A nanobody against a TetR family transcriptional regulator

The surface this nanobody covers is mostly helical, with a short stretch of loop, and it mixes charged side chains with small and hydrophobic ones. It belongs to a TetR family transcriptional regulator from Actinomycetes, and the sequence shown may be a single domain of that protein.

Target sequence: MKAVTHPAPARTRDRLLDAAAGLITGEGWPAVTMGKLAAQVGVSRQTVYNELGSKAELAEALVLRETERFAERVGEVAAAHPGQPVDGVTAAFRQTLEAARVNPLLLIALGCPKGGQDDFLPLLTTRPEGVLERSVDTVATLFARCYPEAGLTLSEWTVAVEAIVRLLLSHLVQPSGSAAHAVGQMRWVIGRMLGA

Starting nanobody: DVQLVESGGGLVHPGGSLRLSCAASGRTSSILVMGWFRQAPGKDREFVAAIRWSGDSTYYADSVQGRFTISRDNDKNSVYLQMNSLKPEDTAVYYCAAFVASRRGGRIDFDYYWGRGTQVTVSS

Structure prediction before any mutation:
Amino acid sequence: MKAVTHPAPARTRDRLLDAAAGLITGEGWPAVTMGKLAAQVGVSRQTVYNELGSKAELAEALVLRETERFAERVGEVAAAHPGQPVDGVTAAFRQTLEAARVNPLLLIALGCPKGGQDDFLPLLTTRPEGVLERSVDTVATLFARCYPEAGLTLSEWTVAVEAIVRLLLSHLVQPSGSAAHAVGQMRWVIGRMLGA
Amino acid sequence: DVQLVESGGGLVHPGGSLRLSCAASGRTSSILVMGWFRQAPGKDREFVAAIRWSGDSTYYADSVQGRFTISRDNDKNSVYLQMNSLKPEDTAVYYCAAFVASRRGGRIDFDYYWGRGTQVTVSS
Repeated sequence: MKAVTHPAPARTRDRLLDAAAGLITGEGWPAVTMGKLAAQVGVSRQTVYNELGSKAELAEALVLRETERFAERVGEVAAAHPGQPVDGVTAAFRQTLEAARVNPLLLIALGCPKGGQDDFLPLLTTRPEGVLERSVDTVATLFARCYPEAGLTLSEWTVAVEAIVRLLLSHLVQPSGSAAHAVGQMRWVIGRMLGA
Repeated sequence: DVQLVESGGGLVHPGGSLRLSCAASGRTSSILVMGWFRQAPGKDREFVAAIRWSGDSTYYADSVQGRFTISRDNDKNSVYLQMNSLKPEDTAVYYCAAFVASRRGGRIDFDYYWGRGTQVTVSS
């Protein structure tokens, strides 16, 4: 018997979304079919359609879920660095940089217009500019709550976070050195933005 | 809404130990991180320790690293702070805090919820 309480079993919808995300990461969007999802999760094709709807609705759900998971991961990091906005924002940048190198859905959630998933992006009703704006607004609000001592307004946080996300995307698309180099450069920039 | 109730504070001699408890109630499924802050007289509230609600990740302030241990019991919706090798500098009101993500109208909002605090006094 394990000493730690098991989490509740995942709902079928979440298991299907996990399977789809795994196929995207491993093989790309064209590999995602309702039949493969049904087989992987052990449900009928009808159950897959009932839970996910169309392939376009699936794409929207995946991006929404990834955006939410991204915001939660950033929130966890920021909440662990109270009173230390430079350290916290830098840690969030590092975590996101590392995660986005292996997660194409995260690139899309950050508003990247080109992430190797060409057949995926046309299915989204929200354009890449809107996805970026949504993600930036969420993270700016989060940092404003975690770091009121930084003295920035929400508008100023929005400007800072958008700049940080665009620089993160630049390092992912056109790296100029190691991840440690990118983080070190970005720590200096963040320090200047926040008046440290 | 999330409500937090601390217990376990008290008076202890330097070098002693205390264990703080914090019970969460209400919309506990929305909790991302729980932890402890403290506020000494005349000082700002400062971070002590935090634990991820759905994982094993723990975080500590440098001043308590190696002396304090945070843990959780998901069955009781509770977190604990085991405080060992206590010093007079640890004297403070200790507050339980929860960092919560909630969805409203297709957006995610983040809020902190706080307990009332429990006094820890380490007499020199």

Residues are numbered sequentially along each chain, not by an antibody scheme. All structures and changes in binding described here come from computation, and none has been checked by experiment. Each variant is made from, and compared with, the best design so far.

1. Alanine 101 in the nanobody's CDR3, which has no stable contact with the target, is mutated to serine. The variant is predicted to bind better and becomes the best design so far. Ser101 lies against target Glu72 and hydrogen bonds to it, while the backbone of nanobody Trp53 and Ser54 gains hydrogen bonds to target Glu76. A small hydroxyl donor probably suits this acidic surface because it adds a bond with little bulk.

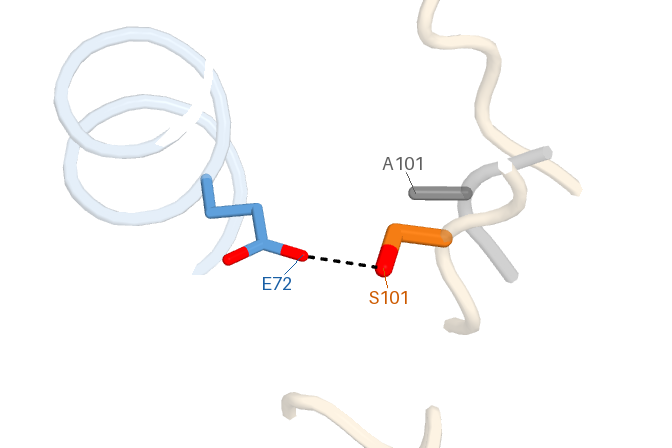
Alanine 101 to serine beside target Glu72, with the old side chain in gray, the new one in orange and target residues in blue. Here and below, any dashes link polar atoms that lie close in one sampled model; the text counts only contacts that most of the models share.

2. Leucine 32 in CDR1 becomes methionine, and arginine 52 in CDR2 becomes serine. The leucine rests on target Glu72 and Glu76; the arginine forms a salt bridge with Glu76 and a hydrogen bond with Gln95. This variant is predicted to bind far worse and is discarded. The nanobody moves, Met32 meets Glu72 and Gly75, and Ser52 only touches Glu76, which also loses its bonds to the CDR2 backbone. Removing the positive charge is a plausible cause, but the methionine may share the blame.

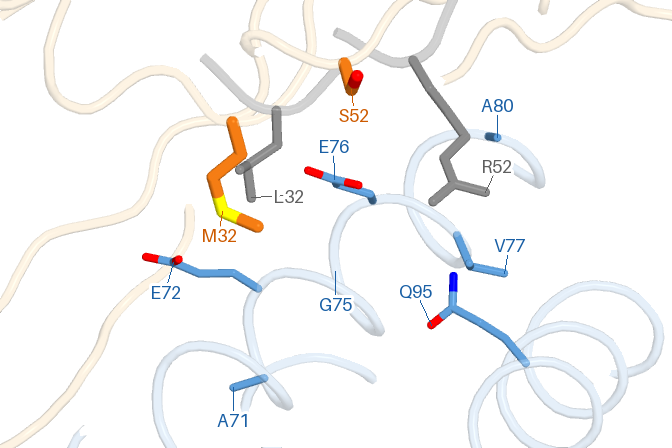
Leucine 32 to methionine and arginine 52 to serine, near target Glu72, Gly75, Glu76 and Gln95.

3. Threonine 28 in CDR1, which grazes target Ala3, changes to valine, and tyrosine 59 in CDR2, which lies against target Ala80 and His81, changes to phenylalanine. The pair is predicted to bind worse and is dropped. Val28 has no lasting contact, Phe59 keeps only Ala80, and nanobody Trp53 loses its backbone bond to Glu76. Each mutation removes a hydroxyl, and either could be responsible.

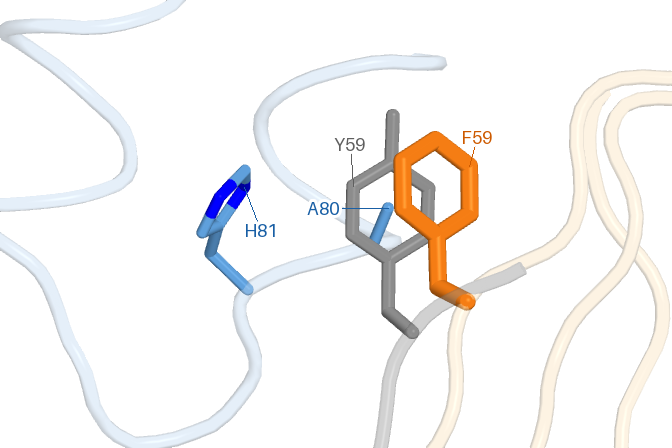
Tyrosine 59 to phenylalanine, with target Ala80 and His81.

4. Aspartate 56 in CDR2, which makes no stable target contact, is replaced by glycine. Predicted binding is about the same, so the aspartate stays. Gly56 also stands clear of the target, which probably explains the indifference. The backbone bond from nanobody Trp53 to Glu76 disappears here too, at no evident cost.

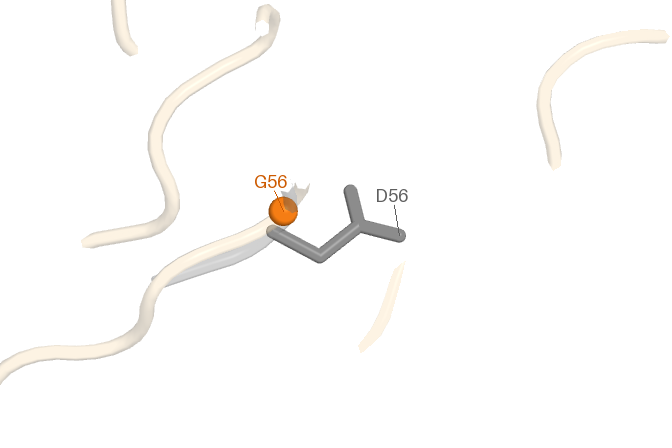
Aspartate 56 to glycine, with no target residue near enough to be drawn.

5. The mutation is leucine 32 to threonine, at the CDR1 position that rests on target Glu72 and Glu76. The result is predicted to bind far worse, and leucine is retained. Thr32 makes no lasting contact, the nanobody settles differently, and its Val33 and Arg52 no longer lie closely against Glu76. Glutamates have nonpolar stems beneath their charged tips, and leucine's size and shape may fit against these in a way that holds the neighboring residues in place.

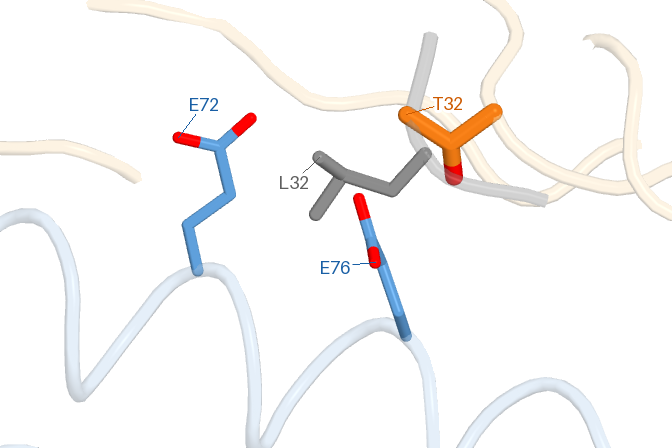
Leucine 32 to threonine, with target Glu72 and Glu76.

6. Glycine 55 in CDR2, without a stable target contact, is mutated to serine. Predicted to bind better, this variant becomes the best design so far. Ser55 only brushes target Glu76, so the contacts do not explain the gain.

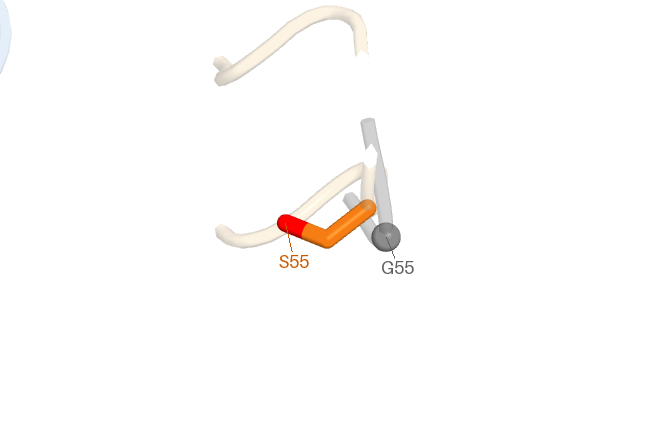
Glycine 55 to serine, with no target residue close enough to appear.

7. Tryptophan 53 in CDR2, whose backbone hydrogen bonds to target Glu76, becomes threonine. The variant is predicted to bind worse and is set aside. Thr53 merely skims Glu76. Since variant 4 loses the same bond without penalty, the explanation may lie in how the large ring supports the loop.

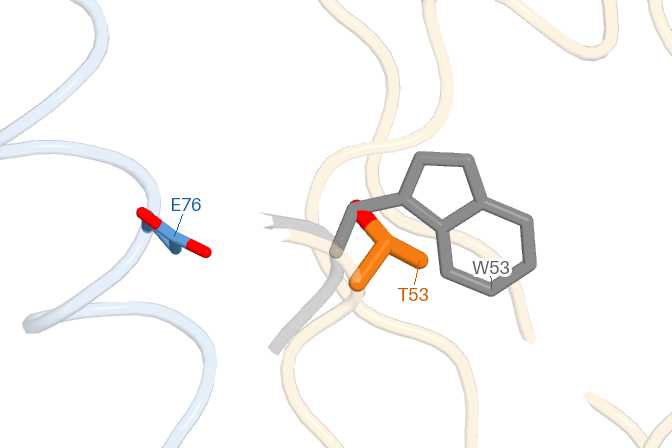
Tryptophan 53 to threonine, beside target Glu76.

8. Serine 55 in CDR2 and arginine 103 in CDR3 both change to leucine. The serine brushes target Glu76, and the arginine forms salt bridges with Glu68 and Glu72. Together the leucines are predicted to bind worse, and neither is kept. Leu55 still only brushes Glu76, and Leu103 touches Glu68 but cannot pair with its charge. Nanobody Ile108 also loses Glu68, and Tyr112 loses target Arg145. Hydrophobic groups may sit poorly beside these carboxylates, though the two effects cannot be separated.

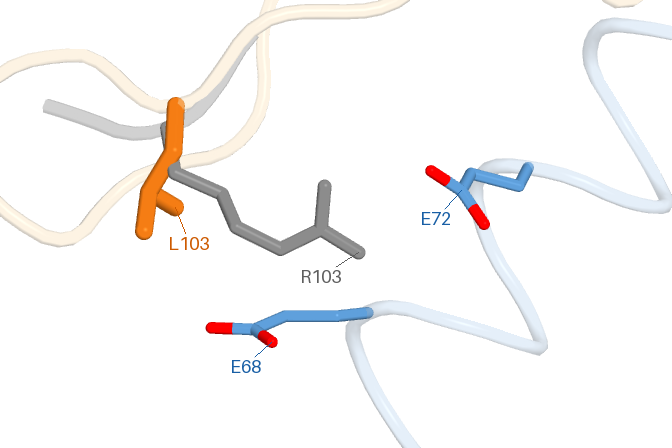
Arginine 103 to leucine, with target Glu68 and Glu72.

9. Alanine 50 in CDR2 is mutated to methionine, and tyrosine 112 in CDR3 to tryptophan. The alanine has no stable contact, and the tyrosine leans on target Arg145. This combination is predicted to bind better, and both mutations enter the best design so far. Trp112 covers target Ala79, Pro82 and Cys146 and hydrogen bonds to the Cys146 backbone, while Met50 lightly touches Ala79, Ala80 and Pro82. An indole offers a broad nonpolar face and an NH donor, which seems to suit this patch, although the methionine may contribute as well.

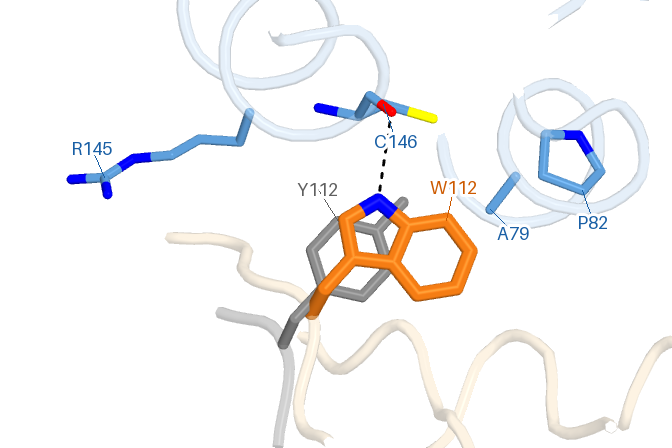
Tyrosine 112 to tryptophan, among target Ala79, Pro82, Arg145 and Cys146.

10. Arginine 103, the CDR3 partner of target Glu68 and Glu72, now becomes threonine. The variant is predicted to bind about as well, and arginine remains. Thr103 has no lasting contact, so these salt bridges appear dispensable, perhaps because water competes for the charges. Their loss alone is therefore unlikely to explain variant 8.

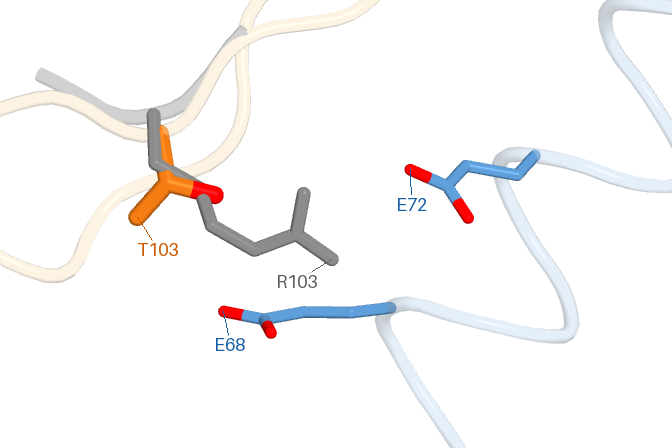
Arginine 103 to threonine, with target Glu68 and Glu72.

11. In CDR3, aspartate 109 changes to asparagine and phenylalanine 110 to leucine. The aspartate grazes target Thr141 and Arg145, and the phenylalanine lies on Ala71, Glu72 and Leu142. The double mutant is predicted to bind worse and is not kept. Leu110 touches the same residues, and both Asn109 and the Leu110 backbone hydrogen bond to Arg145, but nanobody Phe99 loses that arginine and Leu32 loses Gly75. The smaller side chain or the missing negative charge could outweigh the new bonds.

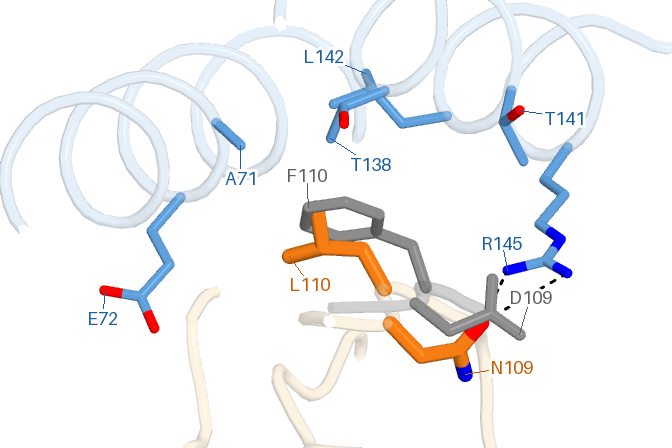
Phenylalanine 110 to leucine and aspartate 109 to asparagine, near target Ala71, Glu72, Leu142 and Arg145.

12. Phenylalanine 99 becomes leucine and arginine 103 becomes isoleucine, both in CDR3. The ring spans target Gly75, Ala79, Leu142, Arg145 and Cys146, and the arginine pairs with Glu68 and Glu72. Predicted to bind far worse, the variant is discarded. Leu99 keeps only Gly75 and Ala79, Ile103 touches Glu68, and the CDR2 backbone loses its bonds to Glu76. Because position 103 tolerates threonine, the missing ring is the likelier cause, though isoleucine may carry its own cost.

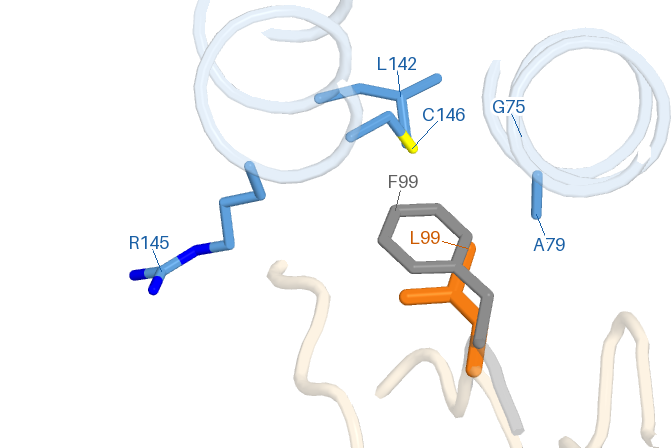
Phenylalanine 99 to leucine, with target Gly75, Ala79, Leu142, Arg145 and Cys146.

13. Arginine 107 is mutated to asparagine and tryptophan 112 to leucine, again in CDR3. The arginine has no stable contact, whereas the tryptophan covers target Ala79, Pro82 and Cys146. This variant is predicted to bind far worse and is dropped. The complex cannot be modelled reliably, so no new contacts can be assigned. Loss of the indole is the natural suspect, but an indirect role for Arg107 is not excluded.

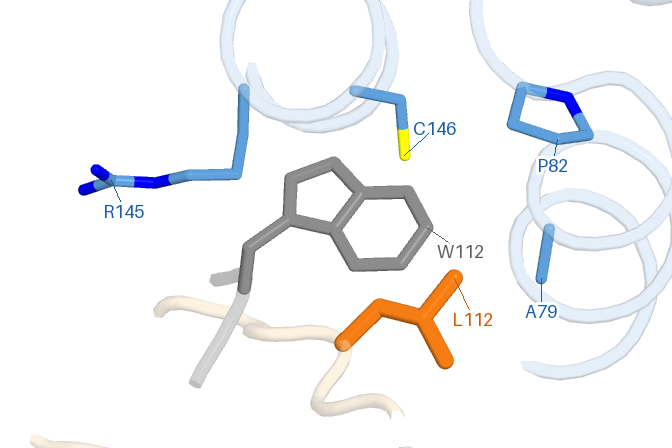
Tryptophan 112 to leucine, with target Ala79, Pro82, Arg145 and Cys146.

14. Phenylalanine 99 to leucine is combined with aspartate 111 to asparagine. In CDR3, the ring reaches from target Gly75 to Cys146, and the aspartate forms a salt bridge with Arg145. The pair is predicted to bind far worse, so both original residues stay. The nanobody is displaced, Leu99 retains only Gly75, and Asn111 just grazes Arg145. The resemblance to variant 12 suggests that leucine is too small to bridge the two helical segments, and the lost charge may add to the damage.

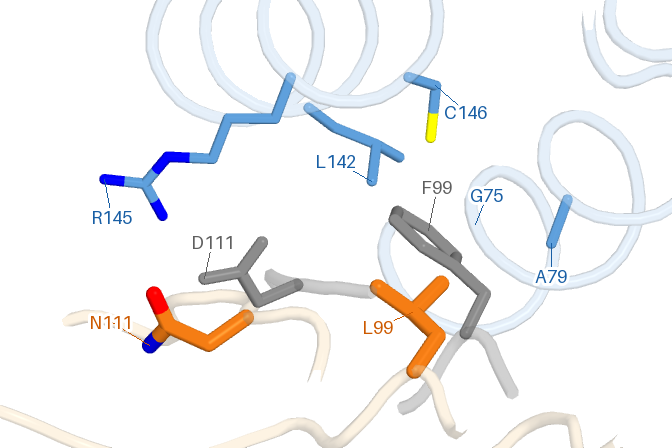
Phenylalanine 99 to leucine and aspartate 111 to asparagine, near target Gly75, Ala79, Leu142, Arg145 and Cys146.

15. Serine 55 in CDR2, which brushes target Glu76, reverts to glycine. Predicted binding is essentially unchanged, and serine is retained. Gly55 has no lasting contact. The advantage seen in variant 6 may therefore be marginal, or may depend on the residues changed since.

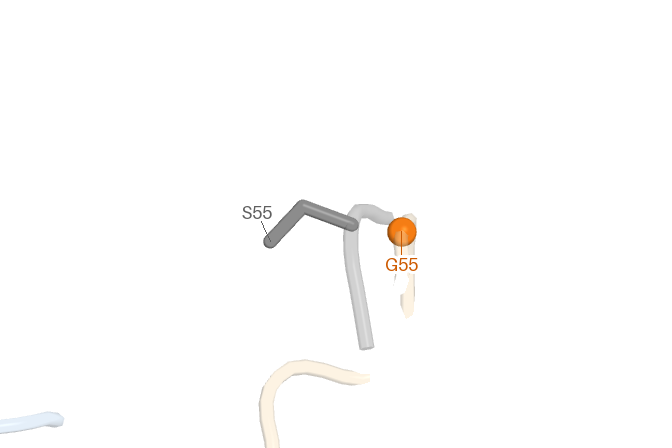
Serine 55 to glycine, with no target residue within drawing distance.

16. Methionine 50 in CDR2, lightly touching target Ala79, Ala80 and Pro82, becomes isoleucine. The two are predicted to bind about equally, so methionine stays. Ile50 sits against Ala80, and nanobody Trp112 loses Pro82. This nonpolar spot seems to accept either hydrophobic shape.

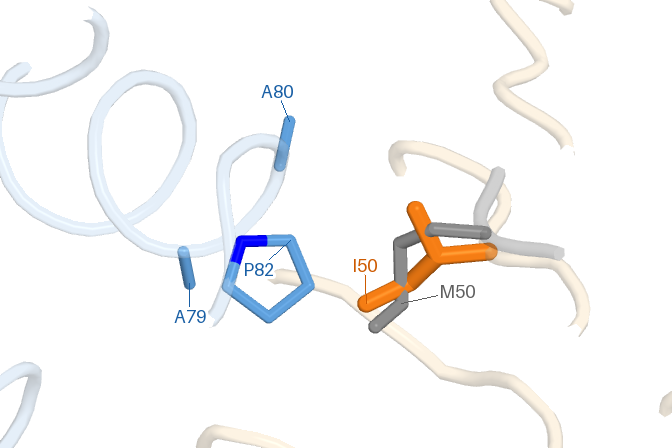
Methionine 50 to isoleucine, with target Ala79, Ala80 and Pro82.

17. Isoleucine 108 in CDR3, resting on target Glu68 and Glu72, changes to leucine. No clear difference in binding is predicted, and isoleucine is kept. Leu108 touches the same glutamates, while nanobody Phe110 trades Glu72 for Thr138 and Arg145, and Arg103 loses its salt bridge to Glu72. The two isomers probably cover the glutamate stems similarly.

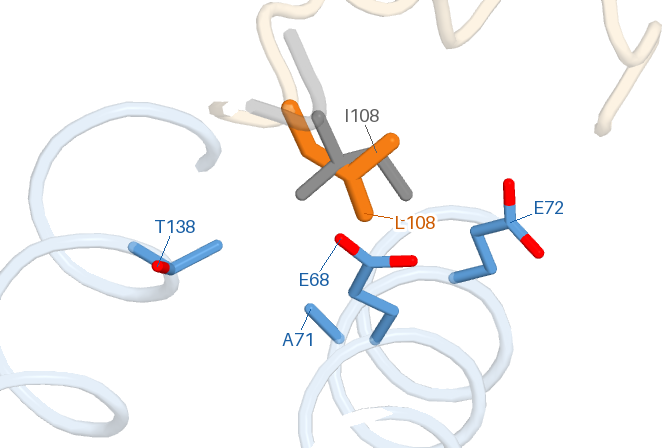
Isoleucine 108 to leucine, with target Glu68, Ala71, Glu72 and Thr138.

The best design overall is variant 9, which carries alanine 50 to methionine, glycine 55 to serine, alanine 101 to serine and tyrosine 112 to tryptophan. Its interface is modelled with confidence, and it is predicted to bind far better than the starting nanobody.

Final nanobody: DVQLVESGGGLVHPGGSLRLSCAASGRTSSILVMGWFRQAPGKDREFVAMIRWSSDSTYYADSVQGRFTISRDNDKNSVYLQMNSLKPEDTAVYYCAAFVSSRRGGRIDFDWYWGRGTQVTVSS

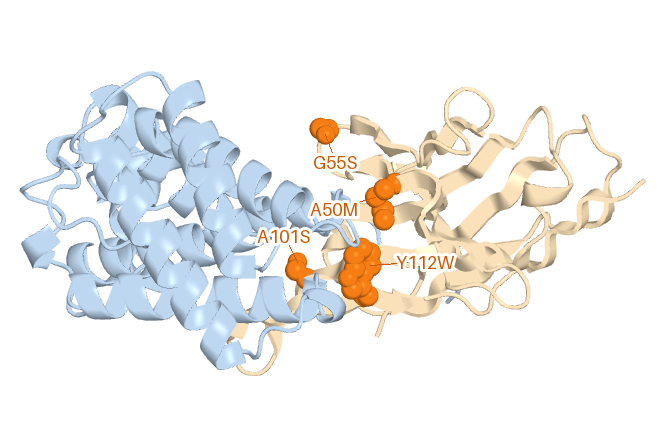
The final complex, with the target in pale blue, the nanobody in pale orange and the side chains that differ from the start as orange spheres.

Against this target, the predictions favor large aromatic side chains over the mostly nonpolar patch of Gly75, Ala79, Pro82, Leu142 and Cys146. Nanobody Phe99 and Trp112 cover it, flanked by Phe110 and by framework Phe37 and Phe47. Along the acidic helix, they favor leucine at nanobody position 32 against Glu72 and Glu76, a small hydrogen bond donor at 101 for Glu72, and tryptophan at 53. Arg52 facing target Glu76 and Asp111 facing target Arg145 seem worth keeping, although, like the aromatics at 99, 110 and 112, they are changed only alongside other mutations. Nanobody positions 50, 56, 103 and 108 each tolerate at least one alternative, and the preference for serine at 55 is uncertain. The changes to avoid are shrinking the aromatic rings, shortening Leu32, and removing the charges that face Glu76 and Arg145.